A binder at this site faces a surface that is comfortable in water. Glutamates, asparagines and an arginine lie across helices and neighbouring strands, with small hydrophobic patches between them, and burying those polar groups means finding them new partners. The target is a lipoate--protein ligase from Candidatus Thorarchaeota, and the binder is an antibody Fv. No binding experiments support what follows: structures and outcomes alike are computed.

Target sequence: MELLKVRFMRESSYKIPDGKLVKVKLQVSVGQIENIKILGDFFLHPEEAIQNIEEALIGAPEDENIIETRISNTLAEMEASFIGATARDIAKTIMIAWEANDL

Starting binder: VH: QITLKESGPTLVKPTQTLTLTCTFSGFSLSIRGVLVSWIRQPPGKALEWLASIFYNGNTLNNPSLKSRLTVTKDTSKNQVVLTMTNMDPVDTATYYCARFSFIVGRPAAFDIWGQGTLVTVSS VL: DIQMTQSPSSLSTSVGDRVTITCRASQDIYNELAWYQQKPGKAPKLLIYAASTLQSGVASRFSGSGSGTDFTFTISSLQPEDVATYFCQQTISLRATFGQGTKLEIK

Modelled complex:
Amino acid sequence: MELLKVRFMRESSYKIPDGKLVKVKLQVSVGQIENIKILGDFFLHPEEAIQNIEEALIGAPEDENIIETRISNTLAEMEASFIGATARDIAKTIMIAWEANDL
Amino acid sequence: QITLKESGPTLVKPTQTLTLTCTFSGFSLSIRGVLVSWIRQPPGKALEWLASIFYNGNTLNNPSLKSRLTVTKDTSKNQVVLTMTNMDPVDTATYYCARFSFIVGRPAAFDIWGQGTLVTVSS
Amino acid sequence: DIQMTQSPSSLSTSVGDRVTITCRASQDIYNELAWYQQKPGKAPKLLIYAASTLQSGVASRFSGSGSGTDFTFTISSLQPEDVATYFCQQTISLRATFGQGTKLEIK
């Protein structure tokens, strides 16, 4: 099985007012995030923390507050910070992707 | 079948460094989907999370112990290694390794635990 | 860190009785709470996750409820094999924190 290939079913883009662009590619299964990729022209320091954020979101339900909280907790745990976006902005972009039709 | 097993010394003297190995099978820590953690339990007391390691090798340490803890992995051997410096009698506990799963359809919890190993810190 | 406080610390009751254990989180953890059973000399065993979802292979007499900060674990009819210590754990943060445990005995 080709385990490194990920099929994303949903996408969104969100331009933050006076901020950066956030993009999300999302795969959902049984009402939970199965896979996610968070992209955009914001900055994350340290950069590699994005992988830990994406992993921490696996299994999250369709709930903006839970998703935001997992992102915020992971930022704090990894001593990471976004510039040009917030955990709330990312969570909102995920919810938009979740409501999108499958590709 | 998924298993984890802790191995290492059972008696350590104060100030020495403890090294414990978690050997696991039935899952991989080289791809996304799981986290391996070290959790200890002093006799008769609550469980205390120590540290975790992600598939990408990043680690997360309990802040109250952060300077004492190092976690590494060897995915080719299915091993996670905990190093804890400057041991003290208050560190006497049963040490567990456990799996936390991020895979959809599995619990977002510690679903598989090793049997634990008692480490006594005494002169 | 998110602190988890269990009540009671110990409980002695009879076979067939209903058992209720509570857990309080120091902040809103939504439904992200797990319950574990630990028998003497053994590792914890996962019983319930997401506050109310029963782990596969766990007897139906075990249940969980609650959201936010207040959670309840129930054994509908206590059996002899249920003698153990029970722990809650928040799962919203990867810095895992556990309740202090409730020791359950049969009188």

The prefixes H: and L: mark the antibody's heavy and light chains, each numbered sequentially. Unprefixed residues belong to the target.

In the starting model, the heavy chain's loops gather around the helix bearing Asn52 and Glu55, and CDR-H3 reaches the strand at Gln32 and Glu34. The light chain follows another helix from Asn65 to Glu77. Each candidate is built from and compared with the template, the best design so far, which is initially the starting binder.

Problem: Does combining H:Phe54→Arg, H:Thr59→Arg and H:Gly105→Asn reduce affinity for the target?

Solution: Yes, predicted affinity falls sharply. In the template, H:Phe54 rests against Asn52 and Met78, while H:Thr59 grazes Met78 and H:Gly105 grazes Gln32. The candidate has no reliable placement, so its contacts are unknown and no single replacement can be blamed.

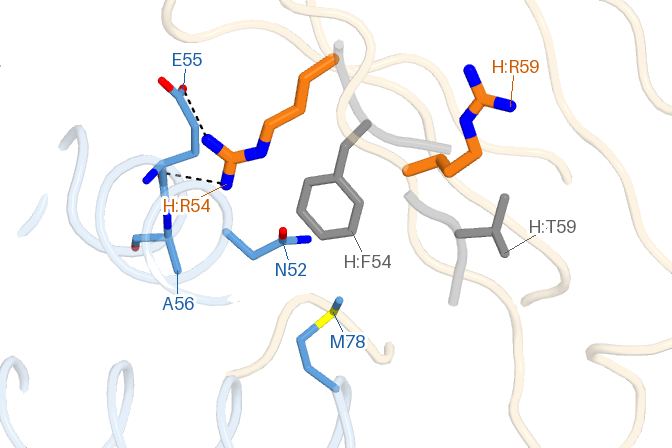
H:Phe54→Arg and H:Thr59→Arg near Asn52 and Met78, with old side chains gray, new ones orange and target residues blue. Throughout, dashed lines are the polar contacts of just the one model drawn; the text follows the consensus of the predictions, so the two can differ.

Problem: What verdict would you give H:Asn58→Asp, L:Tyr30→Phe, L:Asn31→Asp and L:Glu32→Tyr?

Solution: Unfavourable; modelled binding goes far down, and the pose becomes uncertain. In the template, H:Asn58 hydrogen-bonds to Asn52, L:Tyr30 covers Asn65 and Ile66, L:Asn31 brushes Ile66, and L:Glu32 forms a salt bridge with Arg70. Removing that paired charge while adding carboxylates near an acidic target is plausibly costly.

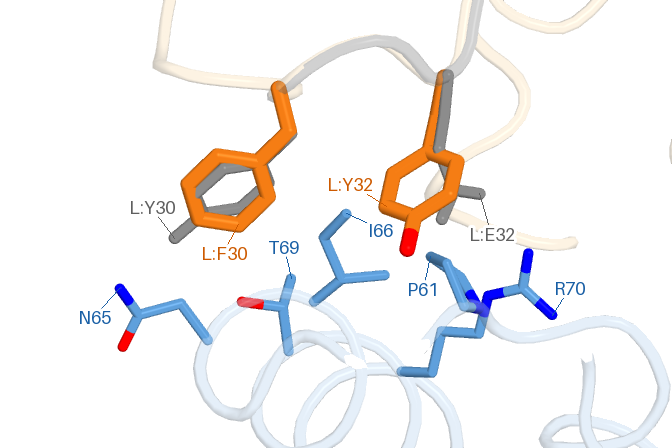
L:Tyr30→Phe and L:Glu32→Tyr, overlaid on the template's pose beside Asn65, Ile66 and Arg70.

Problem: In what direction, if any, would H:Phe54→Arg alone move binding?

Solution: Steeply downward, the prediction says. This CDR-H2 replacement is enough to leave the binder without a dependable pose. Arginine may look attractive for an acidic target, but the patch at Asn52 and Met78 probably prefers a flat, nonpolar ring.

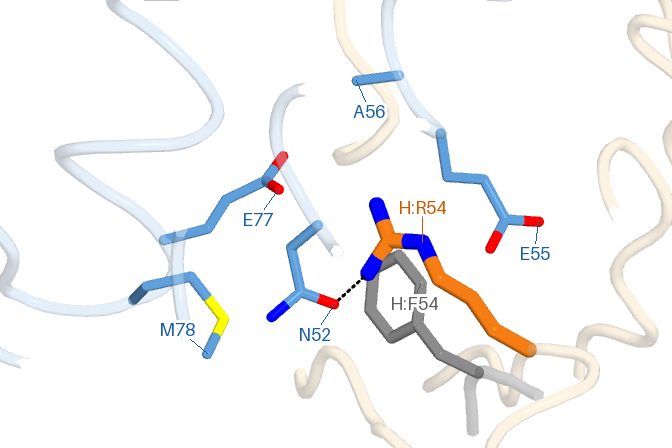
H:Phe54→Arg with Asn52, Glu55 and Met78.

Problem: Is the H:Leu60→Val candidate expected to keep, gain or lose binding?

Solution: It is expected to keep it. The shorter valine lies against Glu77, as leucine does. Elsewhere, L:Leu94 gains packing with Glu77 and L:Arg95 hydrogen-bonds to the Ala76 backbone, without evident benefit. The template stays unchanged.

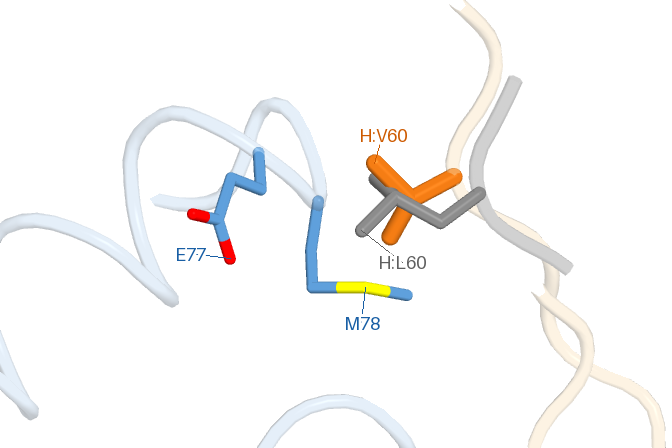
H:Leu60→Val beside Glu77 and Met78.

Problem: Would H:Phe102→Ala, H:Val104→Phe, L:Glu32→Trp and L:Arg95→His hurt how this binder sticks?

Solution: Yes, they are predicted to hurt badly, and no trustworthy pose emerges. In the template's CDR-H3, H:Phe102 covers Glu55, Ala56 and Ile58, and H:Val104 meets Gln32 and Glu34. L:Glu32 pairs with Arg70, and L:Arg95 leans on Glu77. Losing both an aromatic cover and a salt bridge could explain the drop.

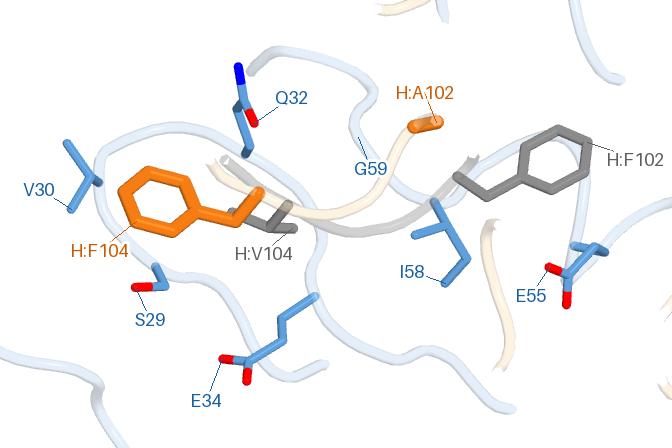
H:Val104→Phe and H:Phe102→Ala with Gln32, Glu34, Glu55 and Ile58.

Problem: H:Asn56→Ser, H:Ile103→Gly and L:Leu94→Tyr: keep or toss?

Solution: Toss; computed binding worsens. In the template, H:Asn56 hydrogen-bonds to Gln51, H:Ile103 skims Ile58, and the L:Leu94 backbone hydrogen-bonds to Glu77. The candidate's placement is too uncertain to tell which contacts survive.

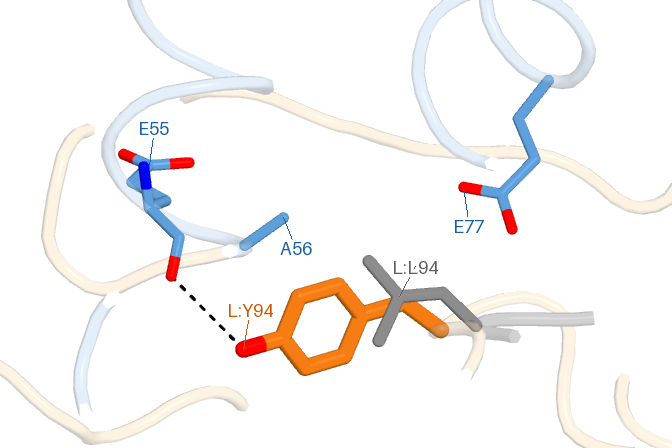
L:Leu94→Tyr near Glu55, Ala56 and Glu77.

Problem: Does H:Asn56→Ser by itself reduce affinity?

Solution: Yes, predicted affinity drops greatly, and the pose is unresolved. Serine may be too short to reproduce this CDR-H2 asparagine's hydrogen bond to Gln51. The loss is larger than in the previous candidate, suggesting that the other replacements there partly compensate.

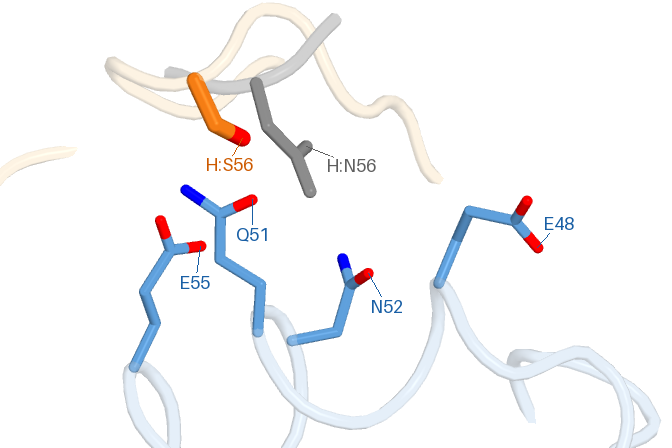
H:Asn56→Ser with Glu48, Gln51, Asn52 and Glu55.

Problem: What is your verdict on H:Arg32→Lys, H:Phe102→Leu and L:Ser93→Leu?

Solution: Strongly unfavourable; predicted binding goes down, with no convincing pose. The template's H:Arg32, in CDR-H1, forms a salt bridge with Glu54 and a hydrogen bond with Asn35. Lysine keeps the charge but lacks arginine's broad bonding group. The leucines remove the H:Phe102 ring from Glu55, Ala56 and Ile58, and the L:Ser93 hydroxyl from Glu77. Any of these could matter.

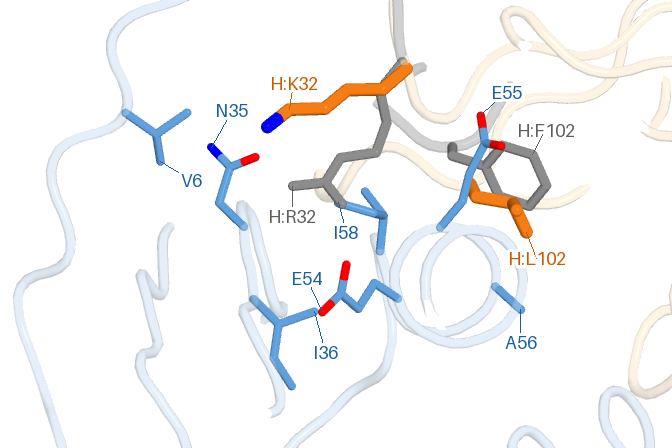
H:Arg32→Lys and H:Phe102→Leu, overlaid on the template's pose near Asn35, Glu54, Glu55 and Ile58.

Problem: Which way, if any, would H:Tyr55→Ser, H:Ile103→Gly and L:Leu94→Phe move binding?

Solution: Upward, by prediction, and all three enter the template. In CDR-L3, L:Phe94 keeps the backbone hydrogen bond to Glu77 and adds packing against Ala56. H:Ser55 only grazes Glu55, where the tyrosine packs.

H:Gly103 makes just glancing contacts, but the nearby H:Gly105 backbone gains a hydrogen bond to Gln32, perhaps because the loop bends more freely. Together, the gains apparently outweigh the packing lost between H:Asn58 and Met78 and between H:Phe102 and Ala56.

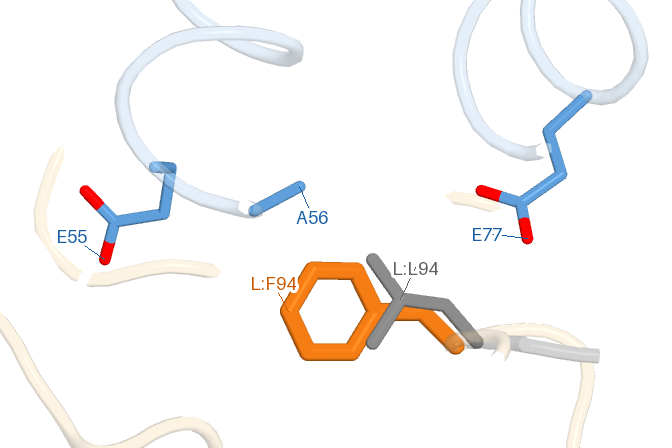
L:Leu94→Phe near Glu55, Ala56 and Glu77.

Problem: Should we expect H:Leu60→Ile to keep, gain or lose binding?

Solution: It is predicted to gain, and H:Ile60 joins the template. Both isomers sit against Glu77, so the contacts do not explain the difference. Since valine is neutral in the earlier template, isoleucine's combination of leucine's size and valine's branching may matter.

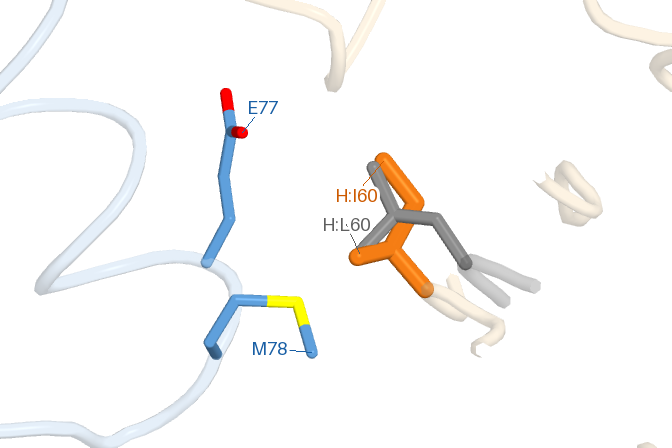
H:Leu60→Ile beside Glu77 and Met78.

Problem: Would H:Val34→Tyr, L:Tyr30→Thr and L:Glu32→Asp weaken the binder's hold?

Solution: Yes, the predicted damage is large, and the binder cannot be placed with confidence. H:Val34 scarcely reaches Glu55, and tyrosine may crowd its surroundings. In CDR-L1, threonine offers Asn65 and Ile66 less surface than tyrosine, while aspartate may fall short of Arg70.

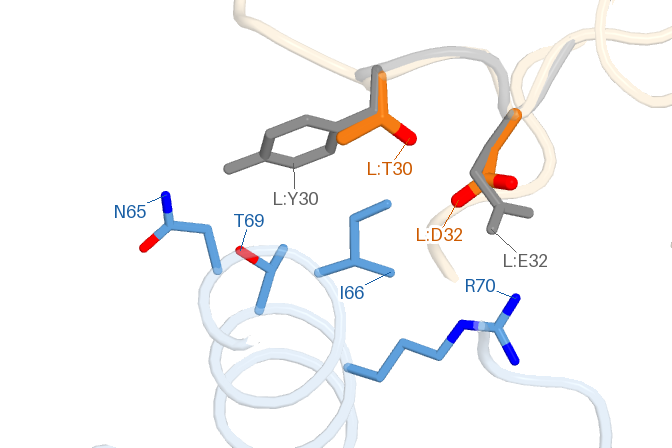
L:Tyr30→Thr and L:Glu32→Asp, overlaid on the template's pose beside Asn65, Ile66 and Arg70.

Problem: L:Tyr30→His, L:Ser93→Tyr and L:Phe94→Asn: keep or toss, binding-wise?

Solution: Toss; modelled binding worsens. L:His30 retains Ile66 but loses Asn65. L:Tyr93 lies against Asn73 and Glu77 without serine's hydrogen bond, and L:Asn94 trades Ala56 packing for another hydrogen bond to Glu77. H:Asn56 also gains one to Asn52, but the new polar contacts seem insufficient to repay the losses.

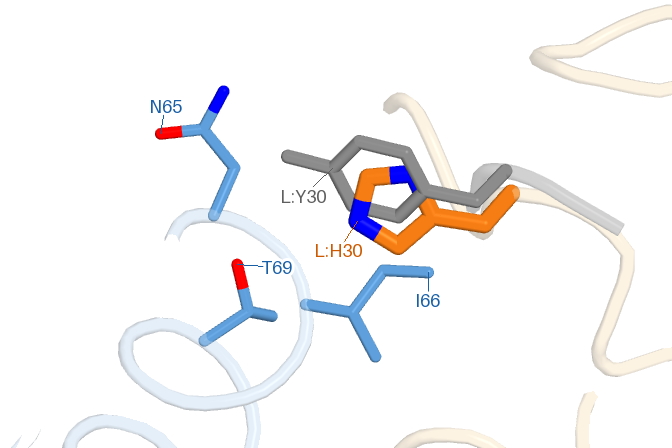
L:Tyr30→His with Asn65, Ile66 and Thr69.

Problem: Does L:Phe94→Tyr reduce affinity?

Solution: Yes, computed affinity decreases sharply. Tyrosine preserves the Ala56 contact and the backbone hydrogen bond to Glu77, but no longer packs against Glu77. That change hardly explains so large a loss. In this arrangement, the added hydroxyl may be shielded from water without finding a partner.

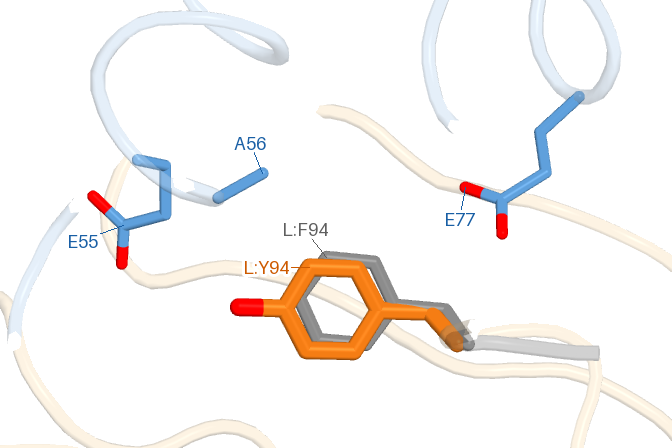
L:Phe94→Tyr near Glu55, Ala56 and Glu77.

Problem: What verdict would you give H:Asn58→Tyr, H:Val104→Tyr, L:Ser93→Gly and L:Phe94→Tyr?

Solution: Favourable; predicted binding goes up, and all four pass into the template. L:Tyr94 now lies along Asn73, Thr74 and Glu77 and hydrogen-bonds to Thr74. Its neighbour L:Gly93 gives up serine's bond to Glu77 but may allow this repositioning, although no candidate isolates that effect.

H:Tyr58 keeps Met78 packing and exchanges a hydrogen bond to Asn52 for one to the Glu77 backbone. H:Tyr104 keeps Glu34, leaves Gln32 and reaches Ser29 and Ile58. Elsewhere, hydrogen bonds form from the H:Gly33 backbone to Glu55 and from H:Asn56 to Asn52, while the salt bridges from H:Arg32 to Glu54 and H:Lys66 to Glu79 disappear.

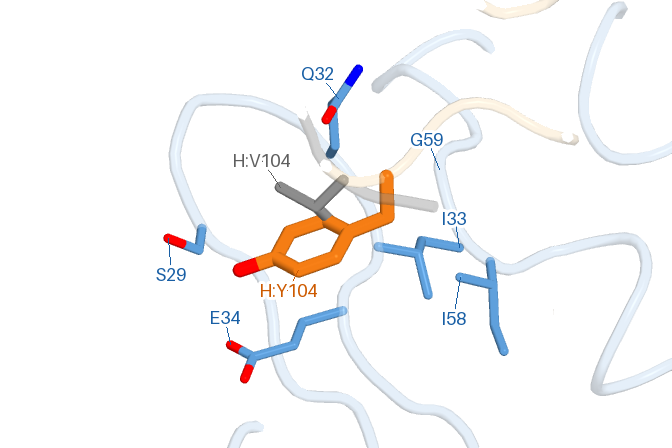
H:Val104→Tyr with Ser29, Gln32, Glu34 and Ile58.

Problem: In what direction would H:Val34→Glu, H:Tyr104→Leu and L:Tyr30→Phe move binding, if at all?

Solution: Far downward, as modelled. H:Glu34 has no stable target contact, whereas valine brushes Glu55. H:Leu104 meets Gln32 and Glu34 but gives up Ser29 and Ile58, and L:Phe30 keeps tyrosine's contacts while adding Thr69. An unpaired charge near Glu55 and reduced coverage of Ile58 are both plausible causes.

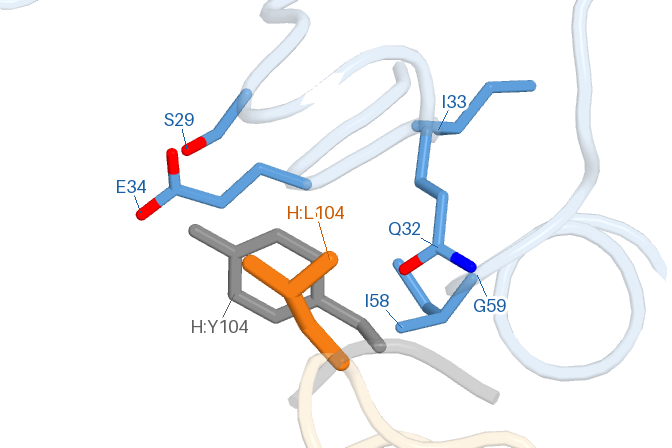
H:Tyr104→Leu with Ser29, Gln32, Glu34 and Ile58.

Problem: Is a candidate with H:Tyr58→Asn, H:Phe102→Tyr and H:Tyr104→Val likely to keep, gain or lose binding?

Solution: It is expected to lose a great deal. H:Asn58 merely skims Gln51 and Asn52, leaving Glu77 and Met78. H:Tyr102 hydrogen-bonds to Glu55 and meets Ile58, but loses phenylalanine's packing against Glu55 and Ala56 and its backbone bond to Arg70. H:Val104 stays by Ser29 and Glu34 and adds Val30 and Gln32, but releases Ile58. The two removed tyrosines may be important, though H:Tyr102 could also be responsible.

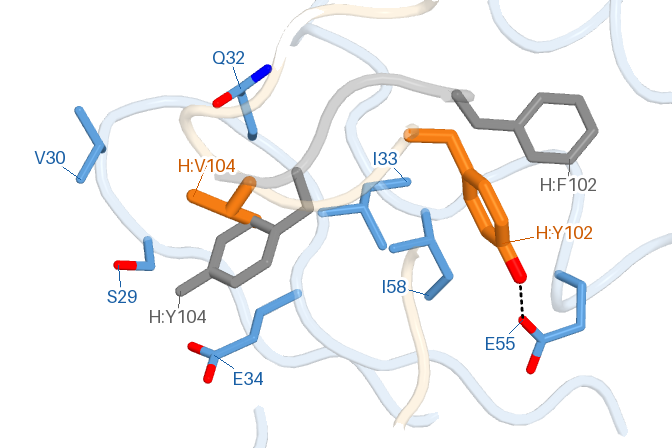
H:Tyr104→Val and H:Phe102→Tyr with Ser29, Glu34, Glu55 and Ile58.

Problem: Would H:Arg32→His, H:Asn56→Tyr, L:Tyr30→Asp and L:Gly93→Asp hurt binding?

Solution: Yes, they are predicted to hurt severely, and the binder adopts a different pose. H:His32 meets Asn52, Ala56 and Thr74 instead of Glu55 and Ile58. H:Tyr56 rests on Ala56 and Arg70, without asparagine's bond to Asn52. L:Asp30 loses Asn65 and Ile66, and L:Asp93 grazes Asn35 rather than Asn73. The added acids may suit this surface poorly, but the shift obscures individual effects.

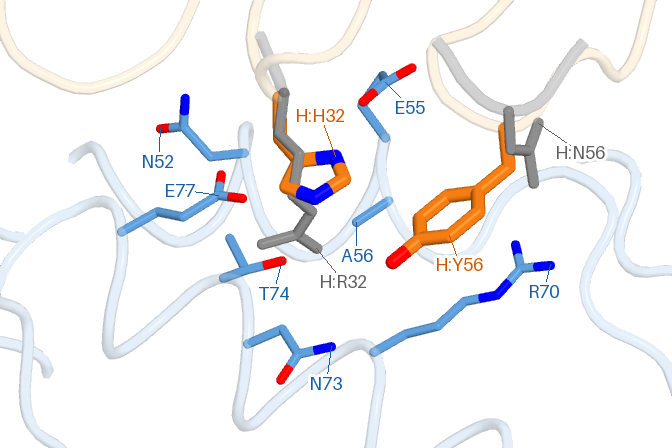
H:Arg32→His and H:Asn56→Tyr near Asn52, Ala56, Arg70 and Thr74, with the template overlaid on the new pose.

The best design overall carries H:Tyr55→Ser, H:Asn58→Tyr, H:Leu60→Ile, H:Ile103→Gly, H:Val104→Tyr, L:Ser93→Gly and L:Leu94→Tyr. It is predicted to bind far better than the starting binder, and its interface is modelled with confidence.

Final binder: VH: QITLKESGPTLVKPTQTLTLTCTFSGFSLSIRGVLVSWIRQPPGKALEWLASIFSNGYTINNPSLKSRLTVTKDTSKNQVVLTMTNMDPVDTATYYCARFSFGYGRPAAFDIWGQGTLVTVSS VL: DIQMTQSPSSLSTSVGDRVTITCRASQDIYNELAWYQQKPGKAPKLLIYAASTLQSGVASRFSGSGSGTDFTFTISSLQPEDVATYFCQQTIGYRATFGQGTKLEIK

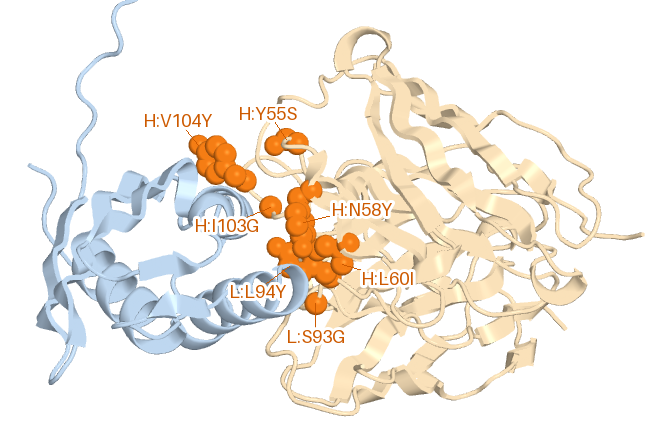
The whole final complex, with the target pale blue, the binder pale orange and side chains that differ from the start as orange spheres.

The predictions favour aromatic rings spread across this polar surface, supported by well-placed hydrogen bonds. Single replacements give the clearest guidance: keep H:Phe54 against Asn52, keep the H:Asn56 amide near Gln51 and Asn52, and prefer H:Ile60 against Glu77.

Evidence from combined replacements is less direct. It favours H:Phe102 over Glu55 and Ala56, H:Tyr104 between Glu34 and Ile58, H:Tyr58 at Glu77 and Met78, and L:Tyr30 on Asn65 and Ile66. It also supports the long side chain of H:Arg32 along Glu55, the L:Glu32 salt bridge to Arg70, and flexibility at H:Gly103 and L:Gly93. L:Tyr94 is favoured only in a combination where it reaches Thr74, so it should be judged together with its accompanying replacements.

The predictions discourage trading a packed ring for a positive charge simply because the target is acidic, shortening side chains that reach polar partners, and adding carboxylates with nothing to pair with.